Designing a minibinder against a phage tail assembly protein

The target is a phage tail assembly protein from Enterobacterales. Its site centres on an acidic stretch of helix and loop, followed by a helix bearing a tyrosine. No binder here has been made or tested, and all structures and outcomes are computed.

Target sequence: MNGTKTISGTLDIGLEVDGQLHRDFTLRLPTVGDEIDVADDESVPDSGYRVALMGRCMVTLGTLTPEKITFELLRQELNSDDFLQLVRAADELKKKRKAASESSTGSVAPASALAQVDTQKPTSAPLVL

Starting binder, a helical protein of 94 residues: SAVMRRLARKARELRPIFRRFILAGPDDVPIGMAIGIYQALGDLAAEEDPEEFEKDRKRAARMLRKFVGVIEDLREKYREIYEASRALVRELEA

The predicted pose of the binder on its target:
Amino acid sequence: MNGTKTISGTLDIGLEVDGQLHRDFTLRLPTVGDEIDVADDESVPDSGYRVALMGRCMVTLGTLTPEKITFELLRQELNSDDFLQLVRAADELKKKRKAASESSTGSVAPASALAQVDTQKPTSAPLVL
Amino acid sequence: SAVMRRLARKARELRPIFRRFILAGPDDVPIGMAIGIYQALGDLAAEEDPEEFEKDRKRAARMLRKFVGVIEDLREKYREIYEASRALVRELEA
Repeated sequence: MNGTKTISGTLDIGLEVDGQLHRDFTLRLPTVGDEIDVADDESVPDSGYRVALMGRCMVTLGTLTPEKITFELLRQELNSDDFLQLVRAADELKKKRKAASESSTGSVAPASALAQVDTQKPTSAPLVL
Repeated sequence: SAVMRRLARKARELRPIFRRFILAGPDDVPIGMAIGIYQALGDLAAEEDPEEFEKDRKRAARMLRKFVGVIEDLREKYREIYEASRALVRELEA
């Protein structure tokens, strides 16, 4: 059921872009790559990590094209109460994904995340385990 | 240079702390961020070219500063990695 991969809702306040109010959102959970890329992004200030990461996780926001859902738009236009609403939605999605995963047959522990980094793309220094 | 070797050593010393943190699998912290930092510290520790070292130094500092900010509210729970990250960020930015 695709409903466990995303969560949708309607922002209480919304963002105004070019005279149009955008309130309806769909979120996904961040990937490891999303977290790495936001951490490395020079255009995101130190205090902007969580807002930037949320922006990457917005599958839709109103009728905005995906390339318009940027850190700068959210920094400038997203109300802090709406941001907390998005945080709560993401937490709910995480709970739904965990519940769905627990109803599946036994899963392999993700103990190899560090090993995957080591084996896939070590740049100059090996990961020492 | 002596500065490069000292910072490279400190990056190498921080890597095991990040490795243990990642392998423990905390569910209230963005683990991908920590994985990226672990790689960035490795790159910094191994870089011998001064120009590339400065790029690696800035990257590691940028990523570590964001990490420190993200786990600030969890600093008592994750004291070791929080304090070690703060200490290295200050040296990288000095």

Each candidate carries swaps in the parent sequence, the best design so far. Residues belong to the binder unless marked as the target's.

1. Problem: Would arginine 5 to glutamate hurt how this binder sticks to the target? Solution: No, it is predicted to help, and this candidate becomes the parent sequence. Neither residue keeps contact with the target from this spot in helix 1, and Ile22 loses its packing against target Leu114. The contacts do not explain the gain.

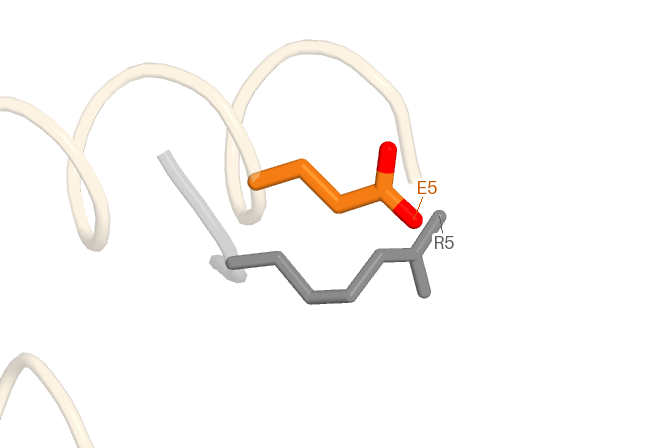
Arginine 5 to glutamate, with the old side chain gray, the new one orange and no target residue (blue in other close-ups) near enough to draw. These views use one predicted model apiece and draw its polar contacts as dashes; the discussion ignores those that don't recur across predictions.

2. Problem: Do lysine 10 to glutamate, phenylalanine 18 to tryptophan, methionine 33 to alanine and aspartate 43 to alanine sacrifice predicted binding strength? Solution: Yes, severely, and the parent sequence stays. No reliable binding arrangement emerges. Only Met33 has steady contacts beforehand, against target Ala39 and Tyr49, making its shortening the natural suspect.

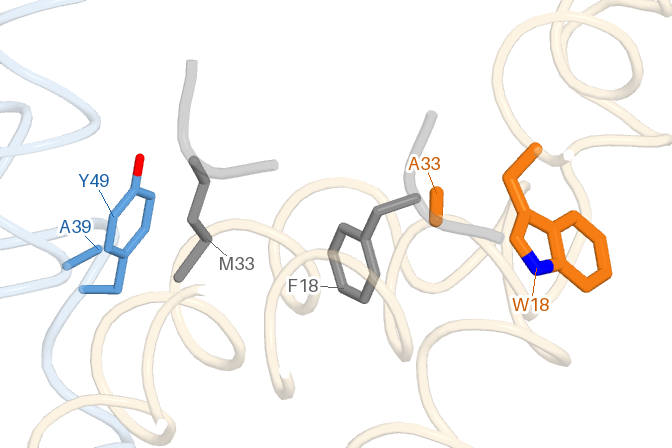
Methionine 33 to alanine and phenylalanine 18 to tryptophan, overlaid on the parent's pose, with target Ala39 and Tyr49.

3. Problem: Judge the proline 30 to tyrosine candidate: does modelled binding drop? Solution: Yes, steeply. Pro30, in the loop before helix 2, rests against target Tyr49, and with tyrosine the binder cannot be placed with confidence. Proline's compact, rigid ring probably both shapes the loop and fits the aromatic surface.

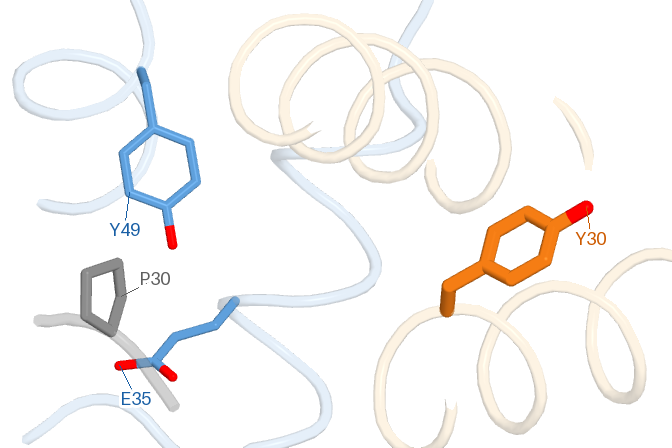
Proline 30 to tyrosine, overlaid on the parent's pose, with target Glu35 and Tyr49.

4. Problem: Would methionine 33 to arginine, glutamine 39 to asparagine and valine 70 to alanine hurt binding? Solution: Yes, they are predicted to hurt badly, leaving no dependable complex. In the parent sequence, Met33 and Val70 both lean on target Tyr49, while Gln39 has no lasting partner. Adding charge and trimming valine may spoil that nonpolar packing.

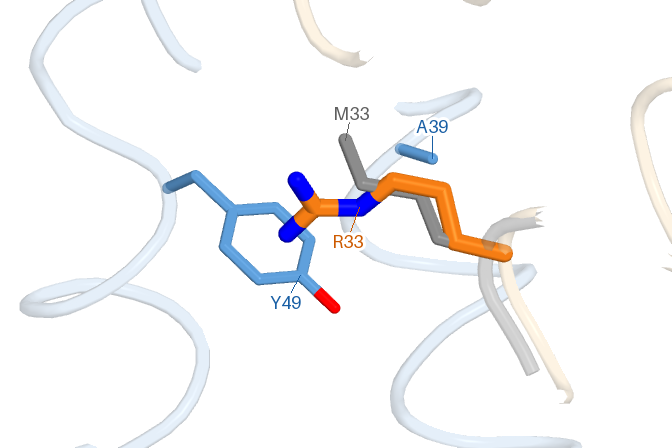
Methionine 33 to arginine, overlaid on the parent's pose, with target Ala39 and Tyr49.

5. Problem: Does methionine 33 to alanine alone sacrifice predicted strength? Solution: Yes, a great deal, and the binder's placement becomes uncertain. Methionine reaches from helix 2 to target Ala39 and Tyr49. In this parent sequence, apparently nothing compensates for alanine's shorter reach.

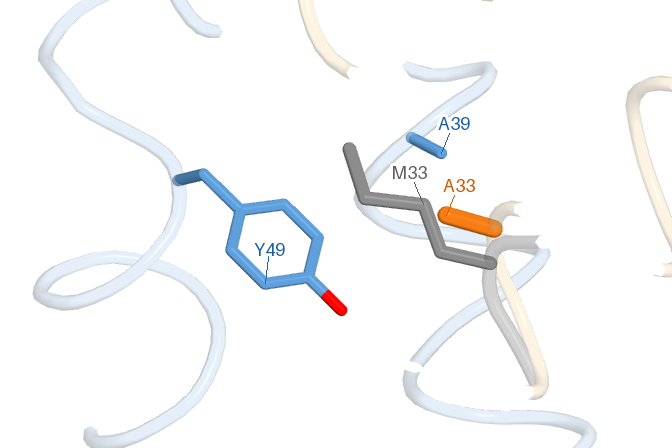
Methionine 33 to alanine, overlaid on the parent's pose, with target Ala39 and Tyr49.

6. Problem: Judge aspartate 27 to glutamate, proline 30 to leucine, methionine 33 to tyrosine and arginine 65 to valine: does modelled binding drop? Solution: Yes, sharply, with no convincing fit. The swaps alter Pro30 and Met33 beside target Tyr49 and remove Arg65's salt bridge to target Asp46, whereas Asp27 only grazes target Lys94. The blame cannot be apportioned.

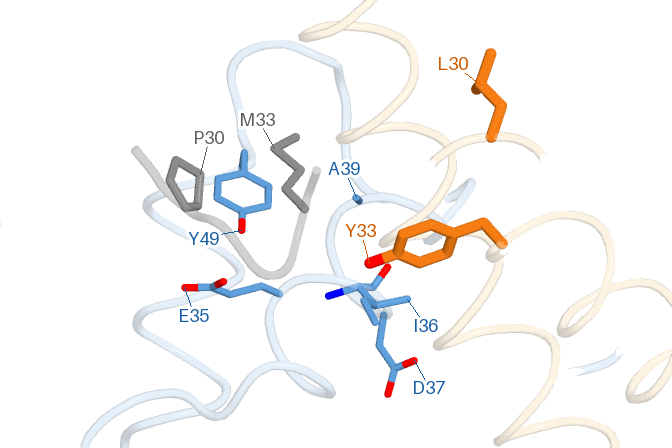
Methionine 33 to tyrosine and proline 30 to leucine, overlaid on the parent's pose, with target Glu35, Ala39 and Tyr49.

7. Problem: Would arginine 19 to histidine, leucine 23 to isoleucine and arginine 65 to glutamate hurt binding? Solution: Yes, a large loss is predicted, and no clear complex forms. Arg19 and Leu23 originally touch target Leu129. The likelier cause is the charge reversal at 65, which would set an acid against target Asp46.

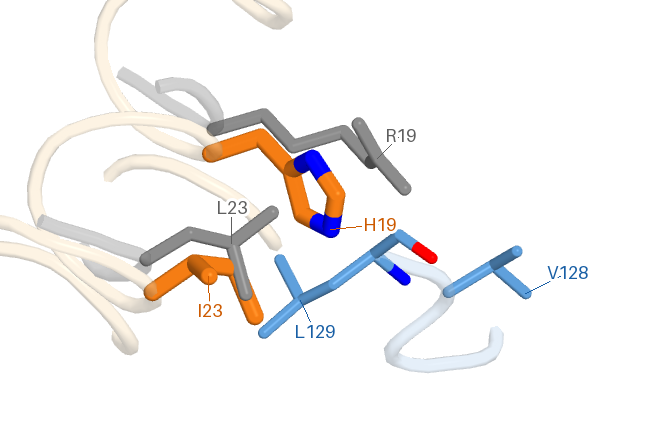
Leucine 23 to isoleucine and arginine 19 to histidine, overlaid on the parent's pose, with target Val128 and Leu129.

8. Problem: Do arginine 19 to lysine, proline 30 to aspartate and arginine 62 to methionine sacrifice computed strength? Solution: Yes, heavily, and the docking is unresolved. Arg62, on helix 3, forms salt bridges with target Asp40 and Glu42, which neutral methionine cannot do. Losing Pro30 could matter just as much.

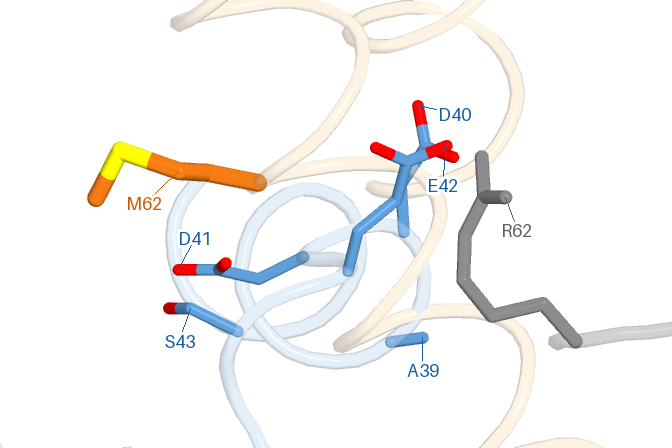
Arginine 62 to methionine, overlaid on the parent's pose, with target Asp40 and Glu42.

9. Problem: Judge methionine 33 to alanine, glycine 69 to phenylalanine, glutamate 72 to phenylalanine and aspartate 73 to glutamate: does modelled binding drop? Solution: No, it climbs, and all four swaps enter the parent sequence. The binder shifts, Ala33 keeps target Tyr49 but loses target Ala39, and Lys66 now reaches that tyrosine too. Phe69 lies against target Asp46 and Ser47, where glycine had no steady contact, while loop positions 72 and 73 remain unengaged. The new ring plausibly offsets the alanine that is so costly alone, though no candidate isolates it.

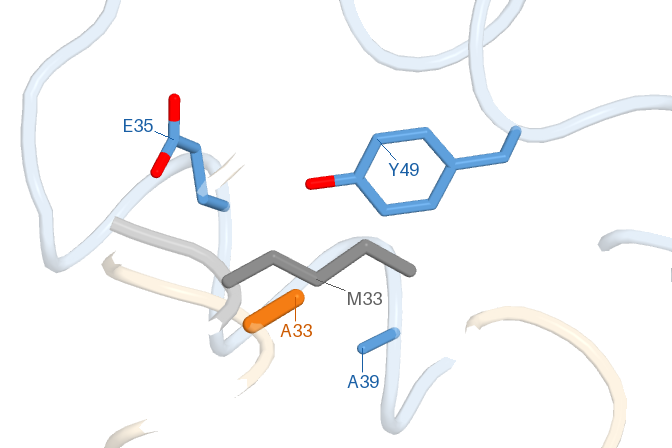
Methionine 33 to alanine, with target Glu35, Ala39 and Tyr49.

10. Problem: Would isoleucine 22 to tryptophan, leucine 23 to lysine, aspartate 27 to asparagine and lysine 66 to arginine hurt binding? Solution: Yes, they are expected to hurt greatly, and no trustworthy arrangement remains. Lys66 hydrogen-bonds to the backbone of target Val38, Ala39, Asp41 and Val44, a niche that arginine's broad tip may not fit. Leu23's packing against target Pro126 and Leu129 is also at stake.

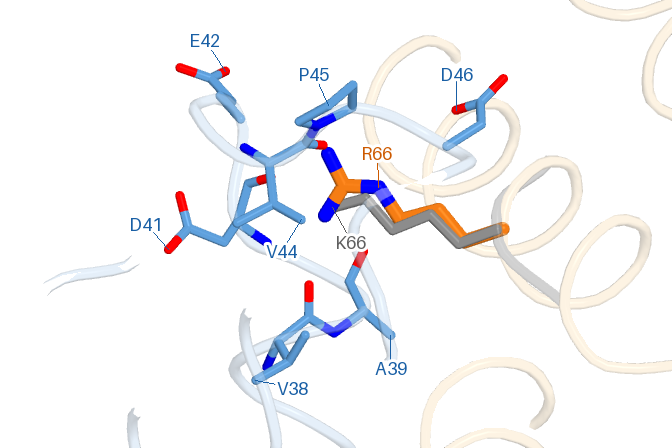
Lysine 66 to arginine, overlaid on the parent's pose, with target Val38, Ala39, Asp41 and Val44.

11. Problem: Does lysine 66 to isoleucine sacrifice predicted strength? Solution: Yes, drastically, leaving the binder without a settled position. Isoleucine's side chain cannot donate hydrogen bonds to the target's backbone carbonyls. This lone swap suggests that lysine's long reach and charged tip anchor the interface.

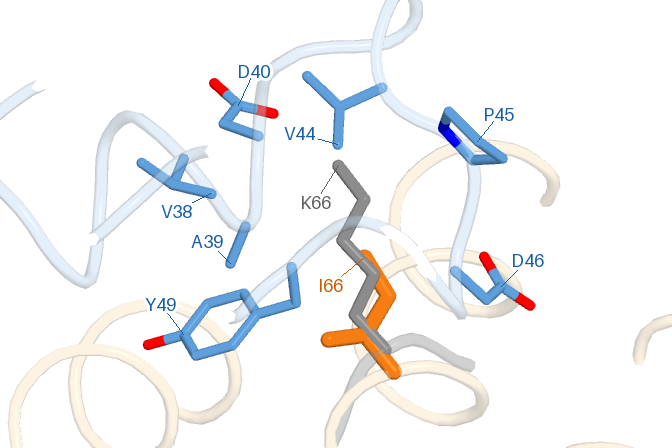
Lysine 66 to isoleucine, with target Val38, Ala39, Val44, Asp46 and Tyr49.

12. Problem: Judge isoleucine 31 to histidine, glycine 36 to isoleucine and arginine 65 to asparagine: does modelled binding drop? Solution: Yes, a long way, with no credible docking. Ile31 and Gly36 only brush target Glu35 and Ile36, respectively. Added bulk at binder position 36 may crowd the interface, and asparagine forfeits the salt bridge to target Asp46.

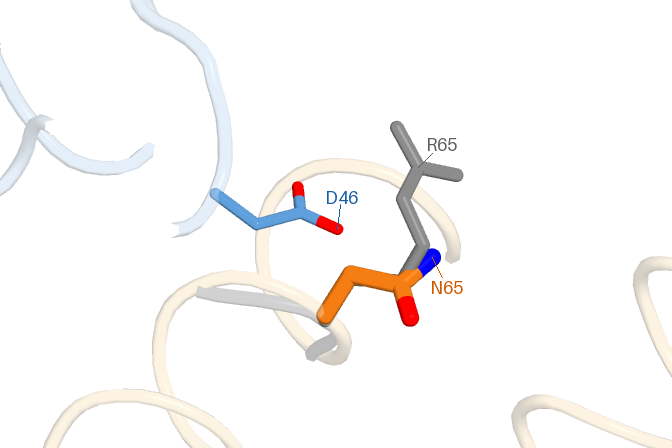
Arginine 65 to asparagine, overlaid on the parent's pose, with target Asp46.

13. Problem: Would arginine 19 to serine, arginine 59 to valine and arginine 62 to asparagine hurt binding? Solution: Yes, severe harm is predicted, and the complex is ill defined. Arg19 hardly meets target Leu129, but Arg59 and Arg62 both pair with target Asp40, and Arg62 also with target Glu42. Stripping positive charge opposite these acids probably drives the loss.

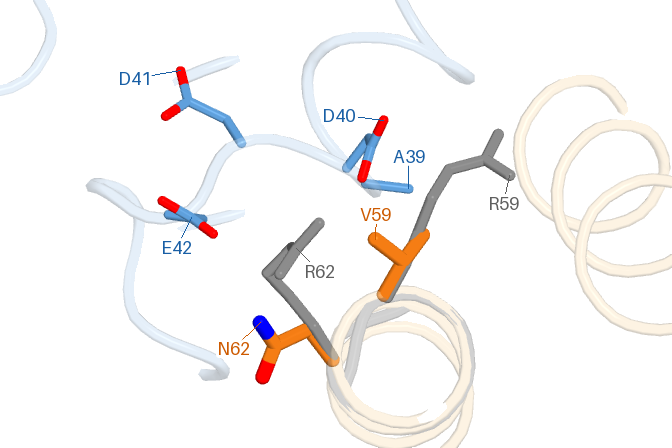
Arginine 62 to asparagine and arginine 59 to valine, overlaid on the parent's pose, with target Asp40 and Glu42.

14. Problem: Do glycine 36 to serine, tyrosine 38 to phenylalanine and arginine 65 to glutamine sacrifice computed strength? Solution: Yes, much of it, and no assured fit appears. Gly36 and Tyr38 make only glancing contacts, so suspicion again falls on the lost bridge to target Asp46, although Arg65 never changes alone.

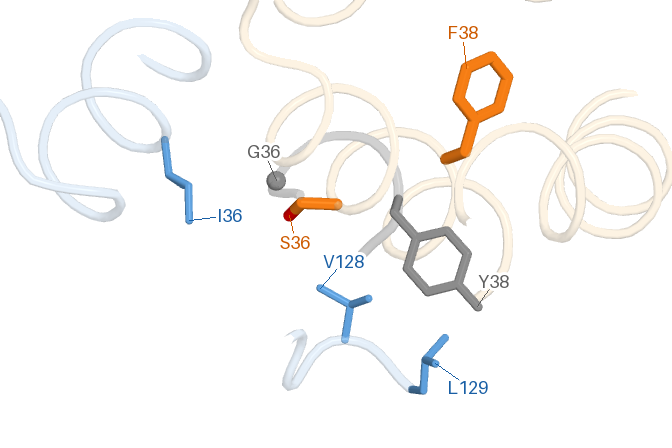
Tyrosine 38 to phenylalanine and glycine 36 to serine, overlaid on the parent's pose, with target Ile36, Val128 and Leu129.

15. Problem: Judge arginine 19 to phenylalanine, alanine 24 to glutamate and glycine 25 to glutamate: does modelled binding drop? Solution: No, it holds about steady, and the parent sequence stays. Position 19 loses its faint touch on target Leu129, positions 24 and 25 remain unengaged, and Val70 gains a backbone hydrogen bond to target Arg50. These positions around the end of helix 1 seem to contribute little.

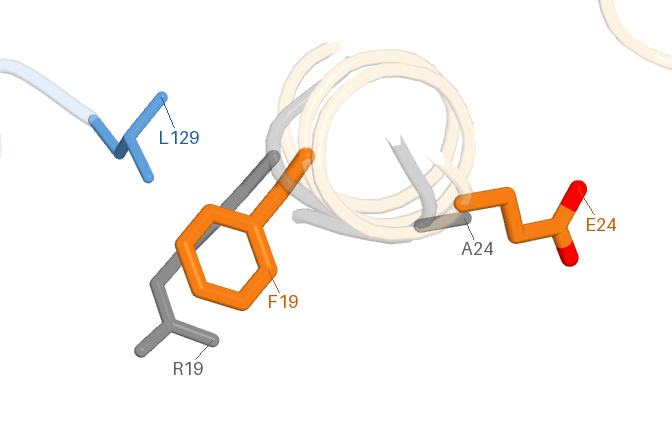
Arginine 19 to phenylalanine and alanine 24 to glutamate, with target Leu129.

16. Problem: Would isoleucine 31 to phenylalanine hurt binding? Solution: Yes, it is predicted to hurt badly. Where Ile31 skims target Glu35, Phe31 makes a backbone hydrogen bond to it, but the binder moves and Pro30 loses its packing against that glutamate. The larger ring may force a poorer overall fit despite the new bond.

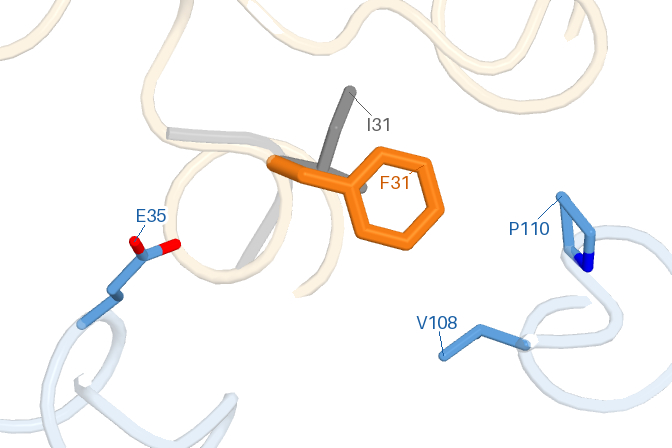
Isoleucine 31 to phenylalanine, with the parent overlaid on the new pose, beside target Glu35, Val108 and Pro110.

17. Problem: Do valine 3 to lysine, phenylalanine 21 to leucine and valine 68 to leucine sacrifice predicted strength? Solution: No, it improves, and this becomes the parent sequence. None of these positions holds the target before or after. As the binder resettles, Val70 gains a backbone hydrogen bond to target Arg50, while Pro30 leaves target Glu35 and Lys66 leaves target Tyr49. The benefit is presumably indirect, perhaps through helix packing.

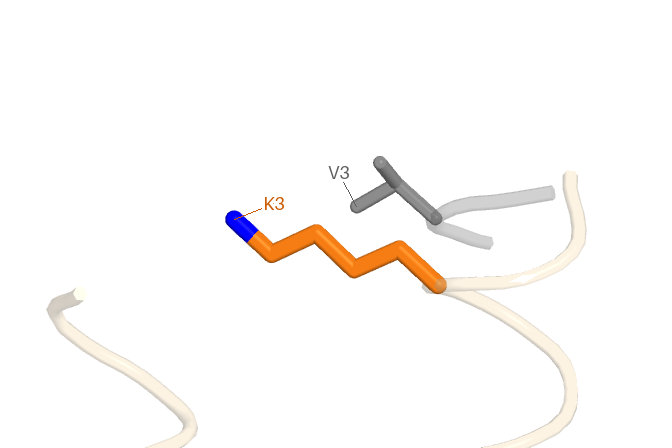
Valine 3 to lysine, with no target residue near enough to draw.

18. Problem: Judge alanine 33 to leucine, alanine 46 to glycine, aspartate 56 to leucine and arginine 86 to lysine: does modelled binding drop? Solution: Yes, it drops. Leu33 keeps alanine's contacts with target Glu35 and Tyr49, and the other swapped positions have no steady partners. However, Pro30 loses target Tyr49 and Met63 loses target Asp40. Branched leucine may displace its neighbours, or glycine may loosen helix 2.

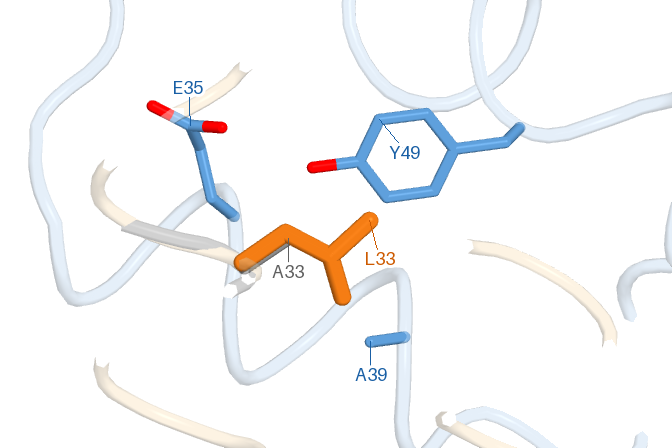
Alanine 33 to leucine, with target Glu35, Ala39 and Tyr49.

19. Problem: Would aspartate 27 to leucine, alanine 33 to glutamate and valine 70 to isoleucine hurt binding? Solution: Yes, a large loss is expected, with no reliable placement. In this parent sequence, Asp27 makes a backbone hydrogen bond to target Lys94 and a salt bridge to target Lys98. Leucine cannot keep that bridge, Glu33 may repel target Glu35, and Ile70 may crowd target Tyr49.

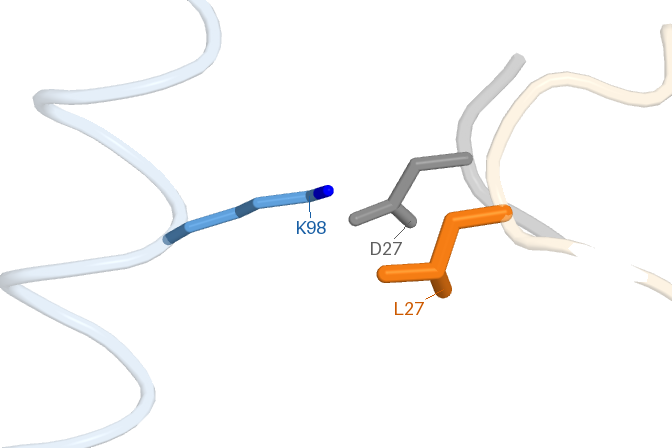
Aspartate 27 to leucine, overlaid on the parent's pose, with target Lys98.

The best design is candidate 17, which also carries the swaps of candidates 1 and 9 and is predicted to bind far better than the start.

Final sequence: SAKMERLARKARELRPIFRRLILAGPDDVPIGAAIGIYQALGDLAAEEDPEEFEKDRKRAARMLRKFLFVIFELREKYREIYEASRALVRELEA

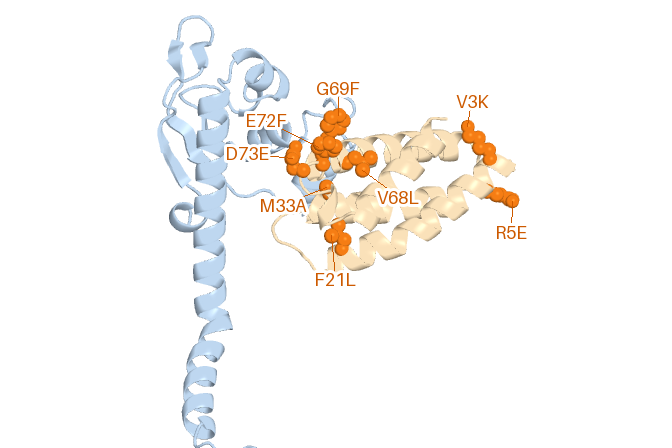
The final complex, with the target pale blue, the binder pale orange and side chains that differ from the start as orange spheres.

The predictions favor a positively charged face on helix 3: Arg59 and Arg62 for target Asp40, Arg62 also for target Glu42, Arg65 for target Asp46, and Lys66 for the target's backbone carbonyls. Of these, only Lys66 is examined alone. They also favor nonpolar packing alongside, with Met63 at target Ala39 and Asp40, Phe69 at target Asp46 and Ser47, and compact Pro30, Ala33 and Val70 around target Tyr49. An acid at 27 complements target Lys98.

The predictions argue against neutralizing or reversing those helix 3 charges, replacing Pro30, putting a bulky ring at 31, or placing charge at 33. Alanine at 33 is favored only in company with the swaps at 69, 72 and 73.